The binder covered a patch of hydrogenase maturation protease where helices and their neighbouring loops presented aromatic and aliphatic side chains among charged and polar ones. It was an 88-residue minibinder that met this surface with its first two helices.

Target sequence: MDWSKMFTSRVVVFGCGNTLIGDDAVGPRVIELLEKDPDMPDDVALLDVGTSIRSMLFDLINIDPKPQRIIIIDATTAHGREPGEIFEIDVDHMDPKKVNDFSLHMFPTVNLLKELTLNTAIEVKVVVIQTGYIPEVFDERMSPEVSAAVPHIASRVKALCLEPAKS

Starting binder sequence: SDRIERMLDLMENIGRDVEEILREIEKDIKGKYYDALFLEQDARFLKNRAEELRENGHDSRKVRRLIRDFEDLLRRVRRVIRRIERAQ

All structures and outcomes here were computed, and none was checked by experiment. Each mutant was made from the best design so far, called the incumbent, and compared with it.

## Mutant 1: Y34M

Introduced into the starting design, Y34M produced no net change in predicted binding. Tyr34, on the binder's second helix, had rested against the target's Ile21, whereas methionine found no lasting partner. That contact apparently contributed little in this design, and the edit was not kept.

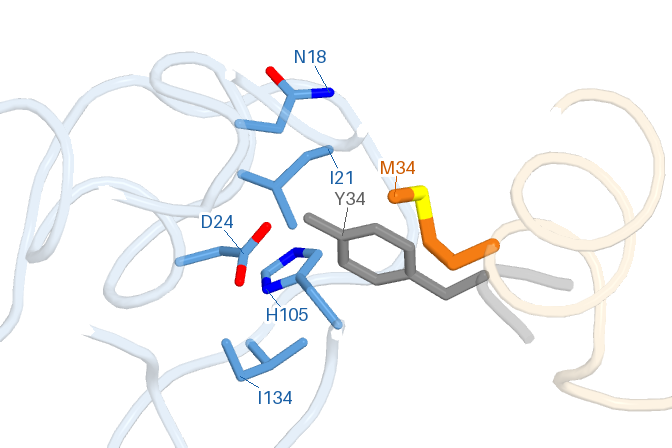
Y34M, with the old side chain in gray, the new one in orange, and target residues including Asn18, Ile21 and His105 in blue. In every panel, a dashed line is a polar contact in that particular model; a bond that most other predictions lack is treated as absent in the text.

## Mutant 2: D42E+Q88I

With D42E+Q88I, recognition of the target was predicted to continue unaltered. On the second helix, Glu42 preserved the salt bridge that Asp42 had made with target Arg54, and the longer side chain also reached target Pro108. Position 88, at the binder's end, had no stable contact before or after. The starting design remained the incumbent.

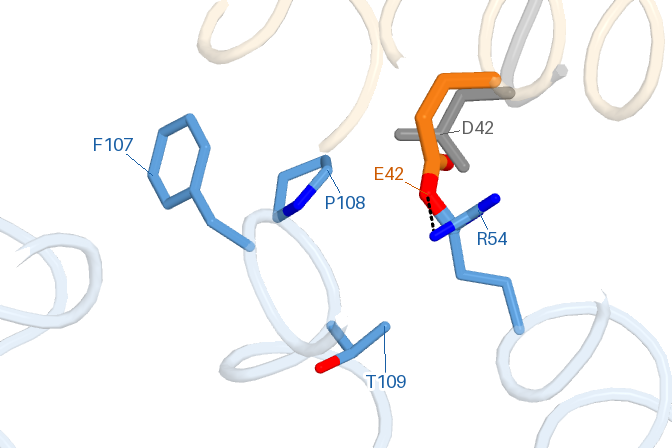
D42E beside target Arg54, Phe107, Pro108 and Thr109.

## Mutant 3: S1N

Carrying S1N, the binder was essentially unchanged in modelled binding. Neither serine nor asparagine engaged the target from this terminal position. Elsewhere, binder Leu10 picked up a contact with target Glu115, to no evident benefit, and the edit was left behind.

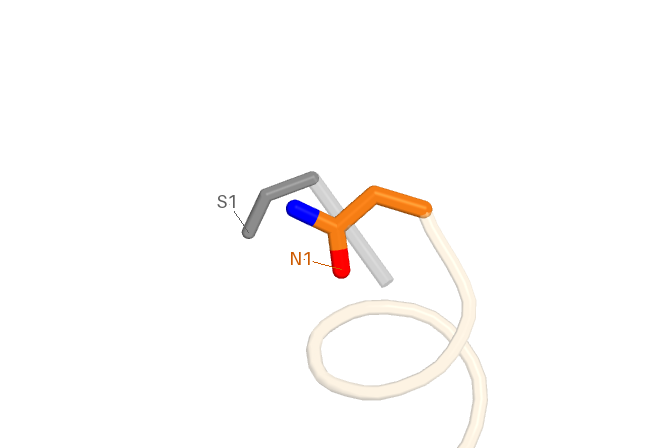
S1N, with no target residue near enough to be drawn.

## Mutant 4: D42Y

Placed in the incumbent, D42Y produced a loss in predicted binding. Tyrosine removed the negative charge that had paired with target Arg54, which plausibly accounted for the loss. The mutant could not be placed reliably on the target, so its new contacts were unknown. Asp42 stayed.

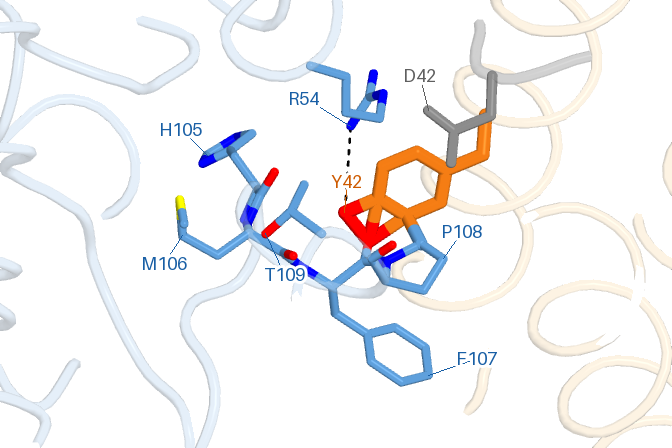
D42Y with target Arg54 and the stretch from His105 to Thr109.

## Mutant 5: F38I

Once F38I was made, computed recognition of the target improved greatly. Phe38, on the second helix, had lain against target Thr51, while the smaller isoleucine only grazed target Arg54. Binder Tyr34 meanwhile gained contacts with target Asn18 and Thr51. The isoleucine's own contact hardly explained so large a gain, but removing a bulky ring may have let the helix settle better. This mutant became the incumbent.

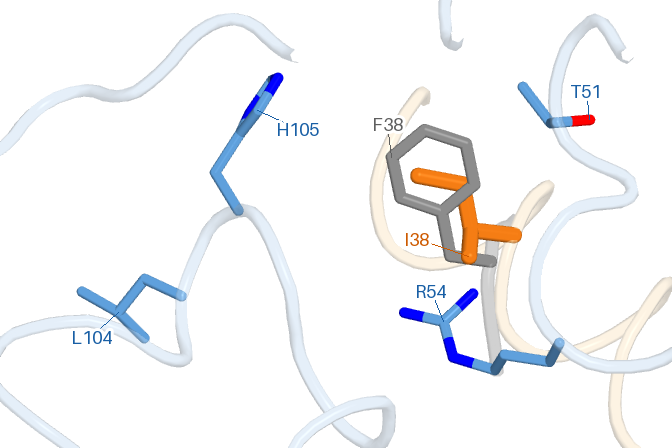
F38I among target Thr51, Arg54, Leu104 and His105.

## Mutant 6: I14Q+D35I

With I14Q+D35I, the binder was impaired in predicted binding relative to the incumbent. On the first helix, Ile14 had touched target Leu112, and glutamine instead formed a hydrogen bond to the backbone of target Pro108. On the second, Ile35 reached target Phe107, where Asp35 had made no regular contact. Putting a polar amide in place of a hydrophobic contact may have been the cost, though the edits were not tested separately. Both were dropped.

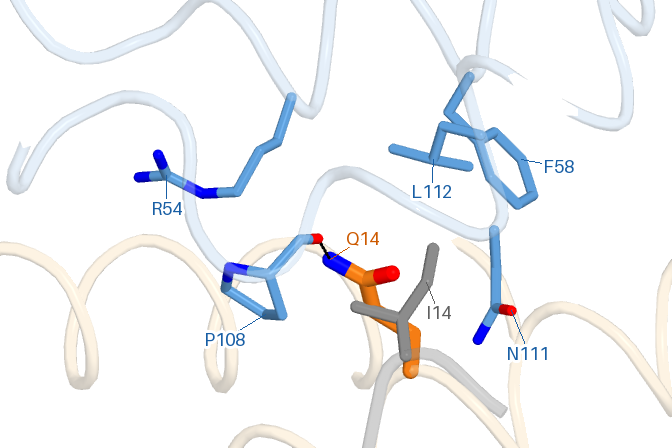
I14Q with target Arg54, Phe58, Pro108, Asn111 and Leu112.

## Mutant 7: F45Y

Introduced into the incumbent, F45Y produced a large loss in modelled binding. Both rings, projecting from the second helix, sat against target Ser55 and Phe58, so the contacts did not explain the difference. Possibly the added hydroxyl was hard to fit or to strip of water at this site. Phe45 was retained.

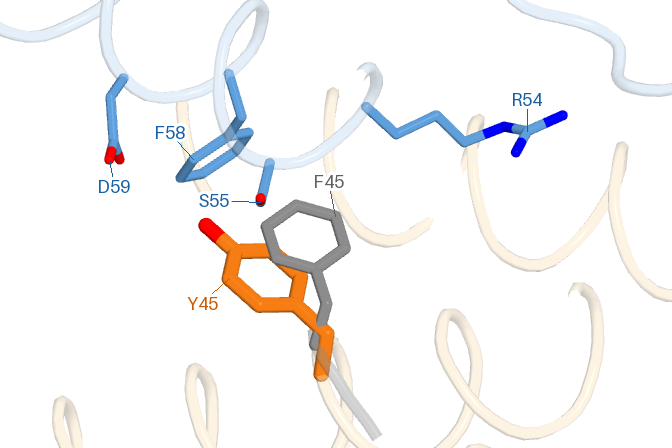
F45Y beside target Arg54, Ser55, Phe58 and Asp59.

## Mutant 8: I14F

With I14F in place, recognition of the target was predicted to improve. Phenylalanine kept the contact that isoleucine had made with target Leu112 and extended to target Arg54. An aromatic ring can lie along an arginine side chain, and the larger hydrophobic group probably filled the space between the two target residues more completely. I14F joined F38I in the incumbent.

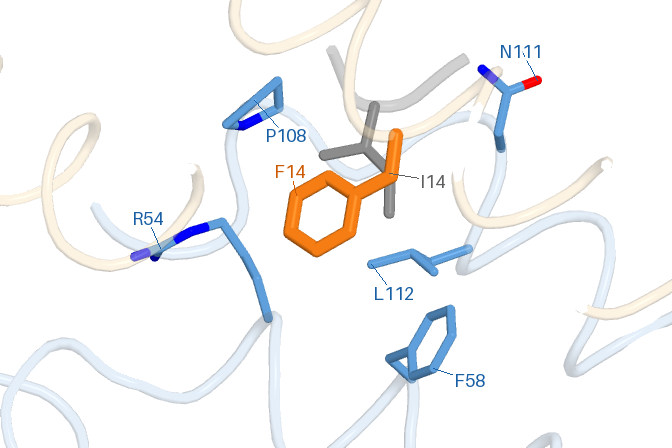
I14F among target Arg54, Phe58, Pro108, Asn111 and Leu112.

## Mutant 9: I21V+D42K

Carrying I21V+D42K, the binder was severely impaired in computed binding. In the incumbent, Ile21 of the binder's first helix had covered target Phe107 and Pro108, and Asp42 had paired with target Arg54. The mutant yielded no trustworthy arrangement from which to read contacts. Repulsion between lysine and arginine was a likely cause, although this pair of edits could not separate it from the shortening at position 21. The incumbent stood.

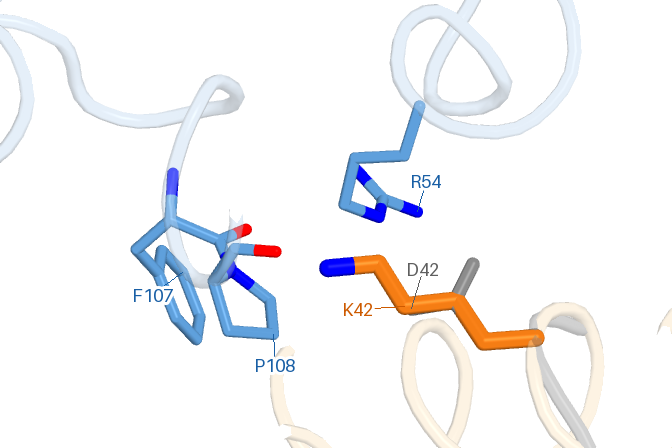
D42K, laid onto the earlier design's pose, with target Arg54, Phe107 and Pro108.

## Mutant 10: D42E

Introduced alone, D42E produced a large loss in predicted binding. Glutamate, like aspartate, touched target Arg54 and formed a salt bridge with it, so the contacts offered no explanation. The same edit had been tolerated in mutant 2, before F38I and I14F were present. Perhaps the interface around the arginine now had less room for an extra methylene. The edit was discarded.

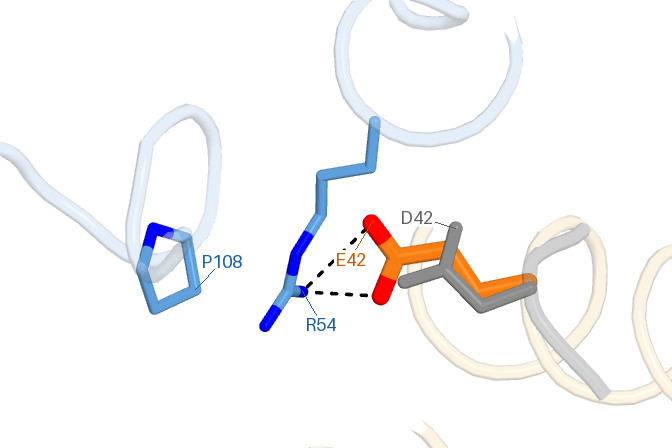
D42E next to target Arg54 and Pro108.

## Mutant 11: L10Y+I21Y

When L10Y+I21Y was made, modelled recognition deteriorated sharply. Leu10, on the first helix, had nestled among target Phe58, Ile61, Leu112 and Glu115. Tyrosine lost Leu112 while adding target Asn62 and a hydrogen bond to Glu115. Binder Tyr21 met target Phe107 and Pro108 as isoleucine had, and binder Leu39 gained a contact with Pro108. One or both rings may have been too bulky for sites that suited aliphatic side chains. Neither edit was kept.

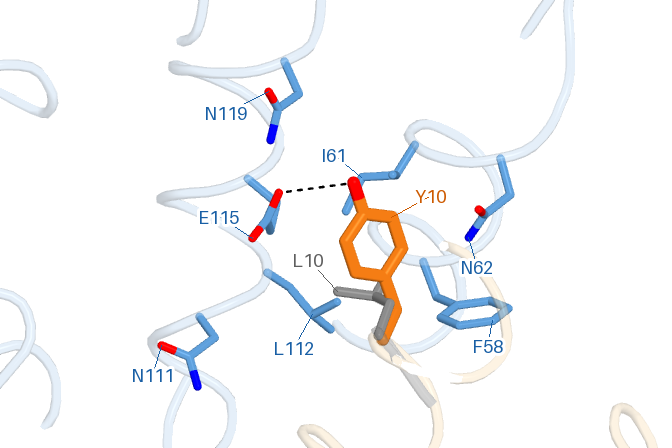
L10Y with target residues including Phe58, Ile61, Asn62, Leu112 and Glu115.

## Mutant 12: I21V+Y34F

Bearing I21V+Y34F, the binder was improved in predicted binding. Binder Val21 held on to target Phe107 but, unlike isoleucine, did not reach Pro108. Phe34 kept the tyrosine's contact with the target's own Ile21 and added target Phe138. Without its hydroxyl, the ring may have suited these hydrophobic loop residues better, though the gain belonged to the pair. Both edits entered the incumbent. Their success also pointed to D42K as the likelier problem in mutant 9.

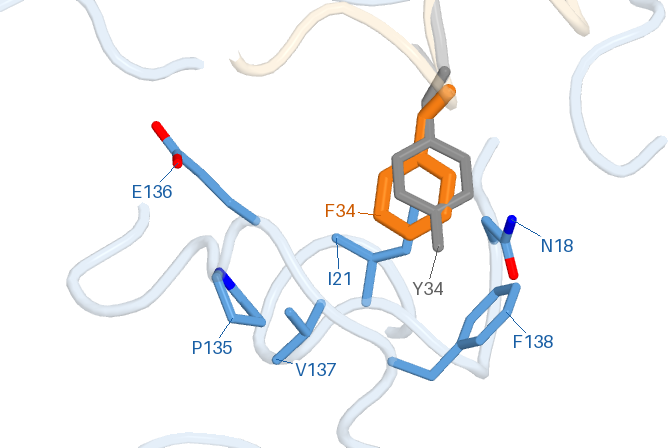
Y34F with target Asn18, Ile21 and the loop from Pro135 to Phe138.

## Mutant 13: V18M+D42E

Added to the incumbent, V18M+D42E produced a loss in computed binding. Val18, on the first helix, had only brushed target Pro108, whereas methionine lay against both Phe107 and Pro108. Glu42 retained the salt bridge to target Arg54 but no longer packed against it.

Elsewhere, binder Phe14 exchanged target Leu112 for Phe58, and binder Glu24 and Ile38 reached target Met106 and Phe107, respectively. Mutant 10 made the glutamate a reasonable suspect, but the methionine's share was unknown. Both edits were set aside.

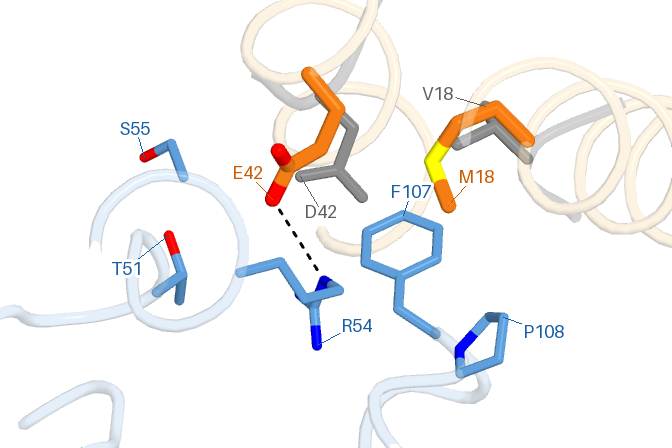
V18M+D42E with target Thr51, Arg54, Ser55, Phe107 and Pro108.

## Mutant 14: F45Y

With F45Y made in the current incumbent, recognition was predicted to deteriorate. Phe45 had touched target Ser55, Phe58 and Asp59. Tyrosine stayed against Ser55 and Phe58 and formed a hydrogen bond to Asp59. Even with that partner, the hydroxyl seemed to cost more than it returned, and phenylalanine was retained as it had been after mutant 7.

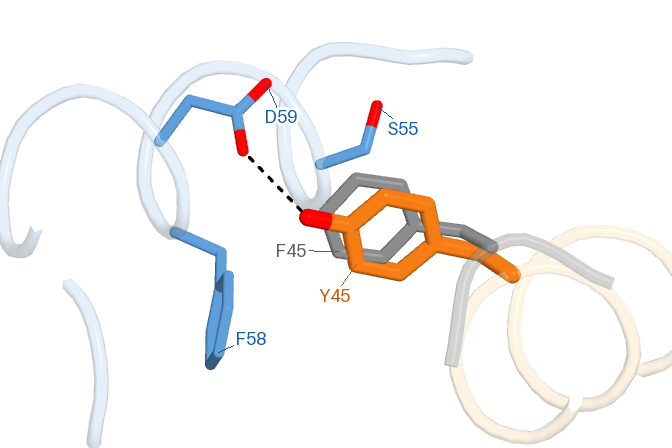
F45Y alongside target Ser55, Phe58 and Asp59.

## Mutant 15: D42F

Carrying D42F, the binder was impaired in modelled binding. The ring rested on target Arg54 and Pro108 but could not form the aspartate's salt bridge. Binder Phe14 gained target Phe58 and Asn111, and binder Ile38 gained target His105, while binder Leu10 came away from target Phe58, Ile61 and Leu112. The new packing apparently did not make up for the lost charge pair and the disturbed first helix. Asp42 again stayed.

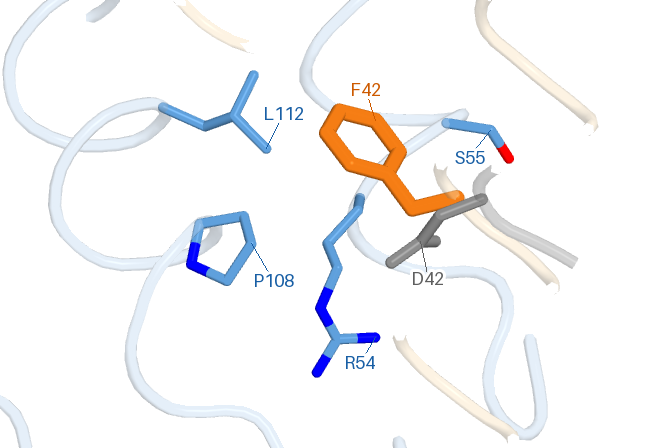
D42F among target Arg54, Ser55, Pro108 and Leu112.

## Mutant 16: F14W+L22A

Introduced into the incumbent, F14W+L22A produced a gain in predicted binding. Trp14 kept the phenylalanine's contacts with target Arg54 and Leu112 and added Phe58 and Thr109. Position 22, also on the first helix, had no persistent target contact as either leucine or alanine.

Binder Asp17 left target Pro108 to touch and hydrogen-bond with Thr109, and binder Phe34 gained target Glu136. The broad indole ring was the more obvious source of the gain, but an indirect effect of L22A could not be excluded. Both edits were carried forward.

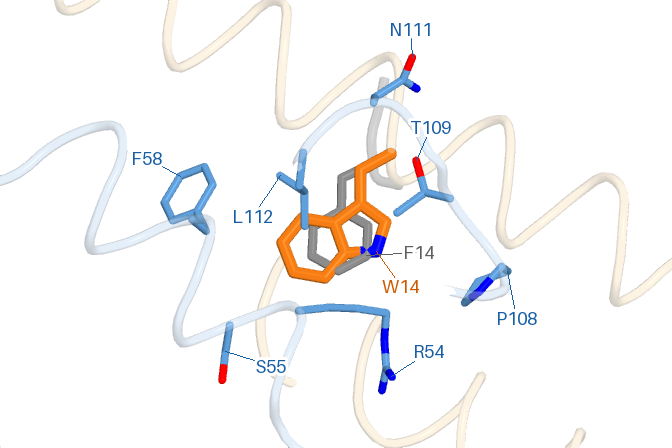
F14W with target residues including Arg54, Phe58, Thr109 and Leu112.

## The final design

Mutant 16 was the best design overall, with a confidently modelled interface and far better predicted binding than the start. It differed from the starting binder by I14W+I21V+L22A+Y34F+F38I.

Final binder sequence: SDRIERMLDLMENWGRDVEEVAREIEKDIKGKYFDALILEQDARFLKNRAEELRENGHDSRKVRRLIRDFEDLLRRVRRVIRRIERAQ

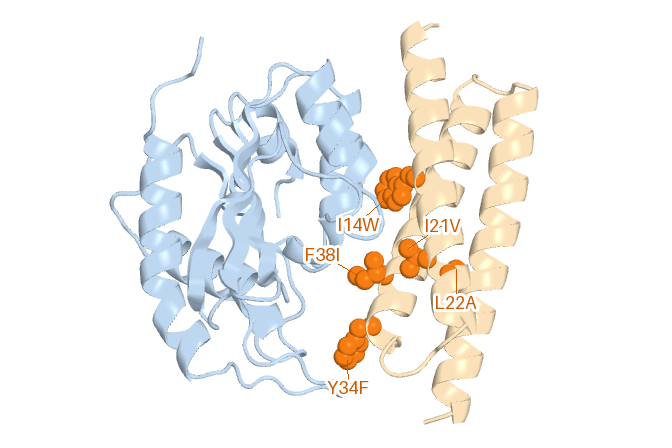
The whole final complex, with the target in pale blue, the binder in pale orange, and side chains that differ from the start as orange spheres.

## What this target wanted from a binder

On the first helix, the predictions favored a hydrophobic face over target Phe58 and Leu112, formed by Met7, Leu10, Met11 and a large aromatic at position 14. Phenylalanine outperformed isoleucine there, and tryptophan, together with L22A, did better still. Further along, Asp17 hydrogen-bonded to target Thr109 and Asn111, and a small aliphatic residue at position 21 sufficed to cover target Phe107 and Pro108.

On the second helix, they favored aspartate at position 42 against target Arg54, phenylalanine at 45 against target Ser55 and Phe58, and isoleucine over phenylalanine at 38. Phe34, adopted along with Val21, covered target Ile21 and the loop around Phe138. Binder Gln41 hydrogen-bonded to target Thr51, Ser52 and Arg54, and binder Arg49 paired with target Asp59, though neither position was varied.

The predictions argued against tyrosine at binder position 45 and aromatics at 42, where even glutamate was tolerated only in the starting background. Lysine at 42, glutamine at 14, methionine at 18, isoleucine at 35 and tyrosines at 10 and 21 were also suspect, but each was seen only alongside another edit. Extra contacts alone were a poor guide, and the modelled interface fared best when added packing left the Asp42 salt bridge and the hydrophobic contacts with target Leu112 intact.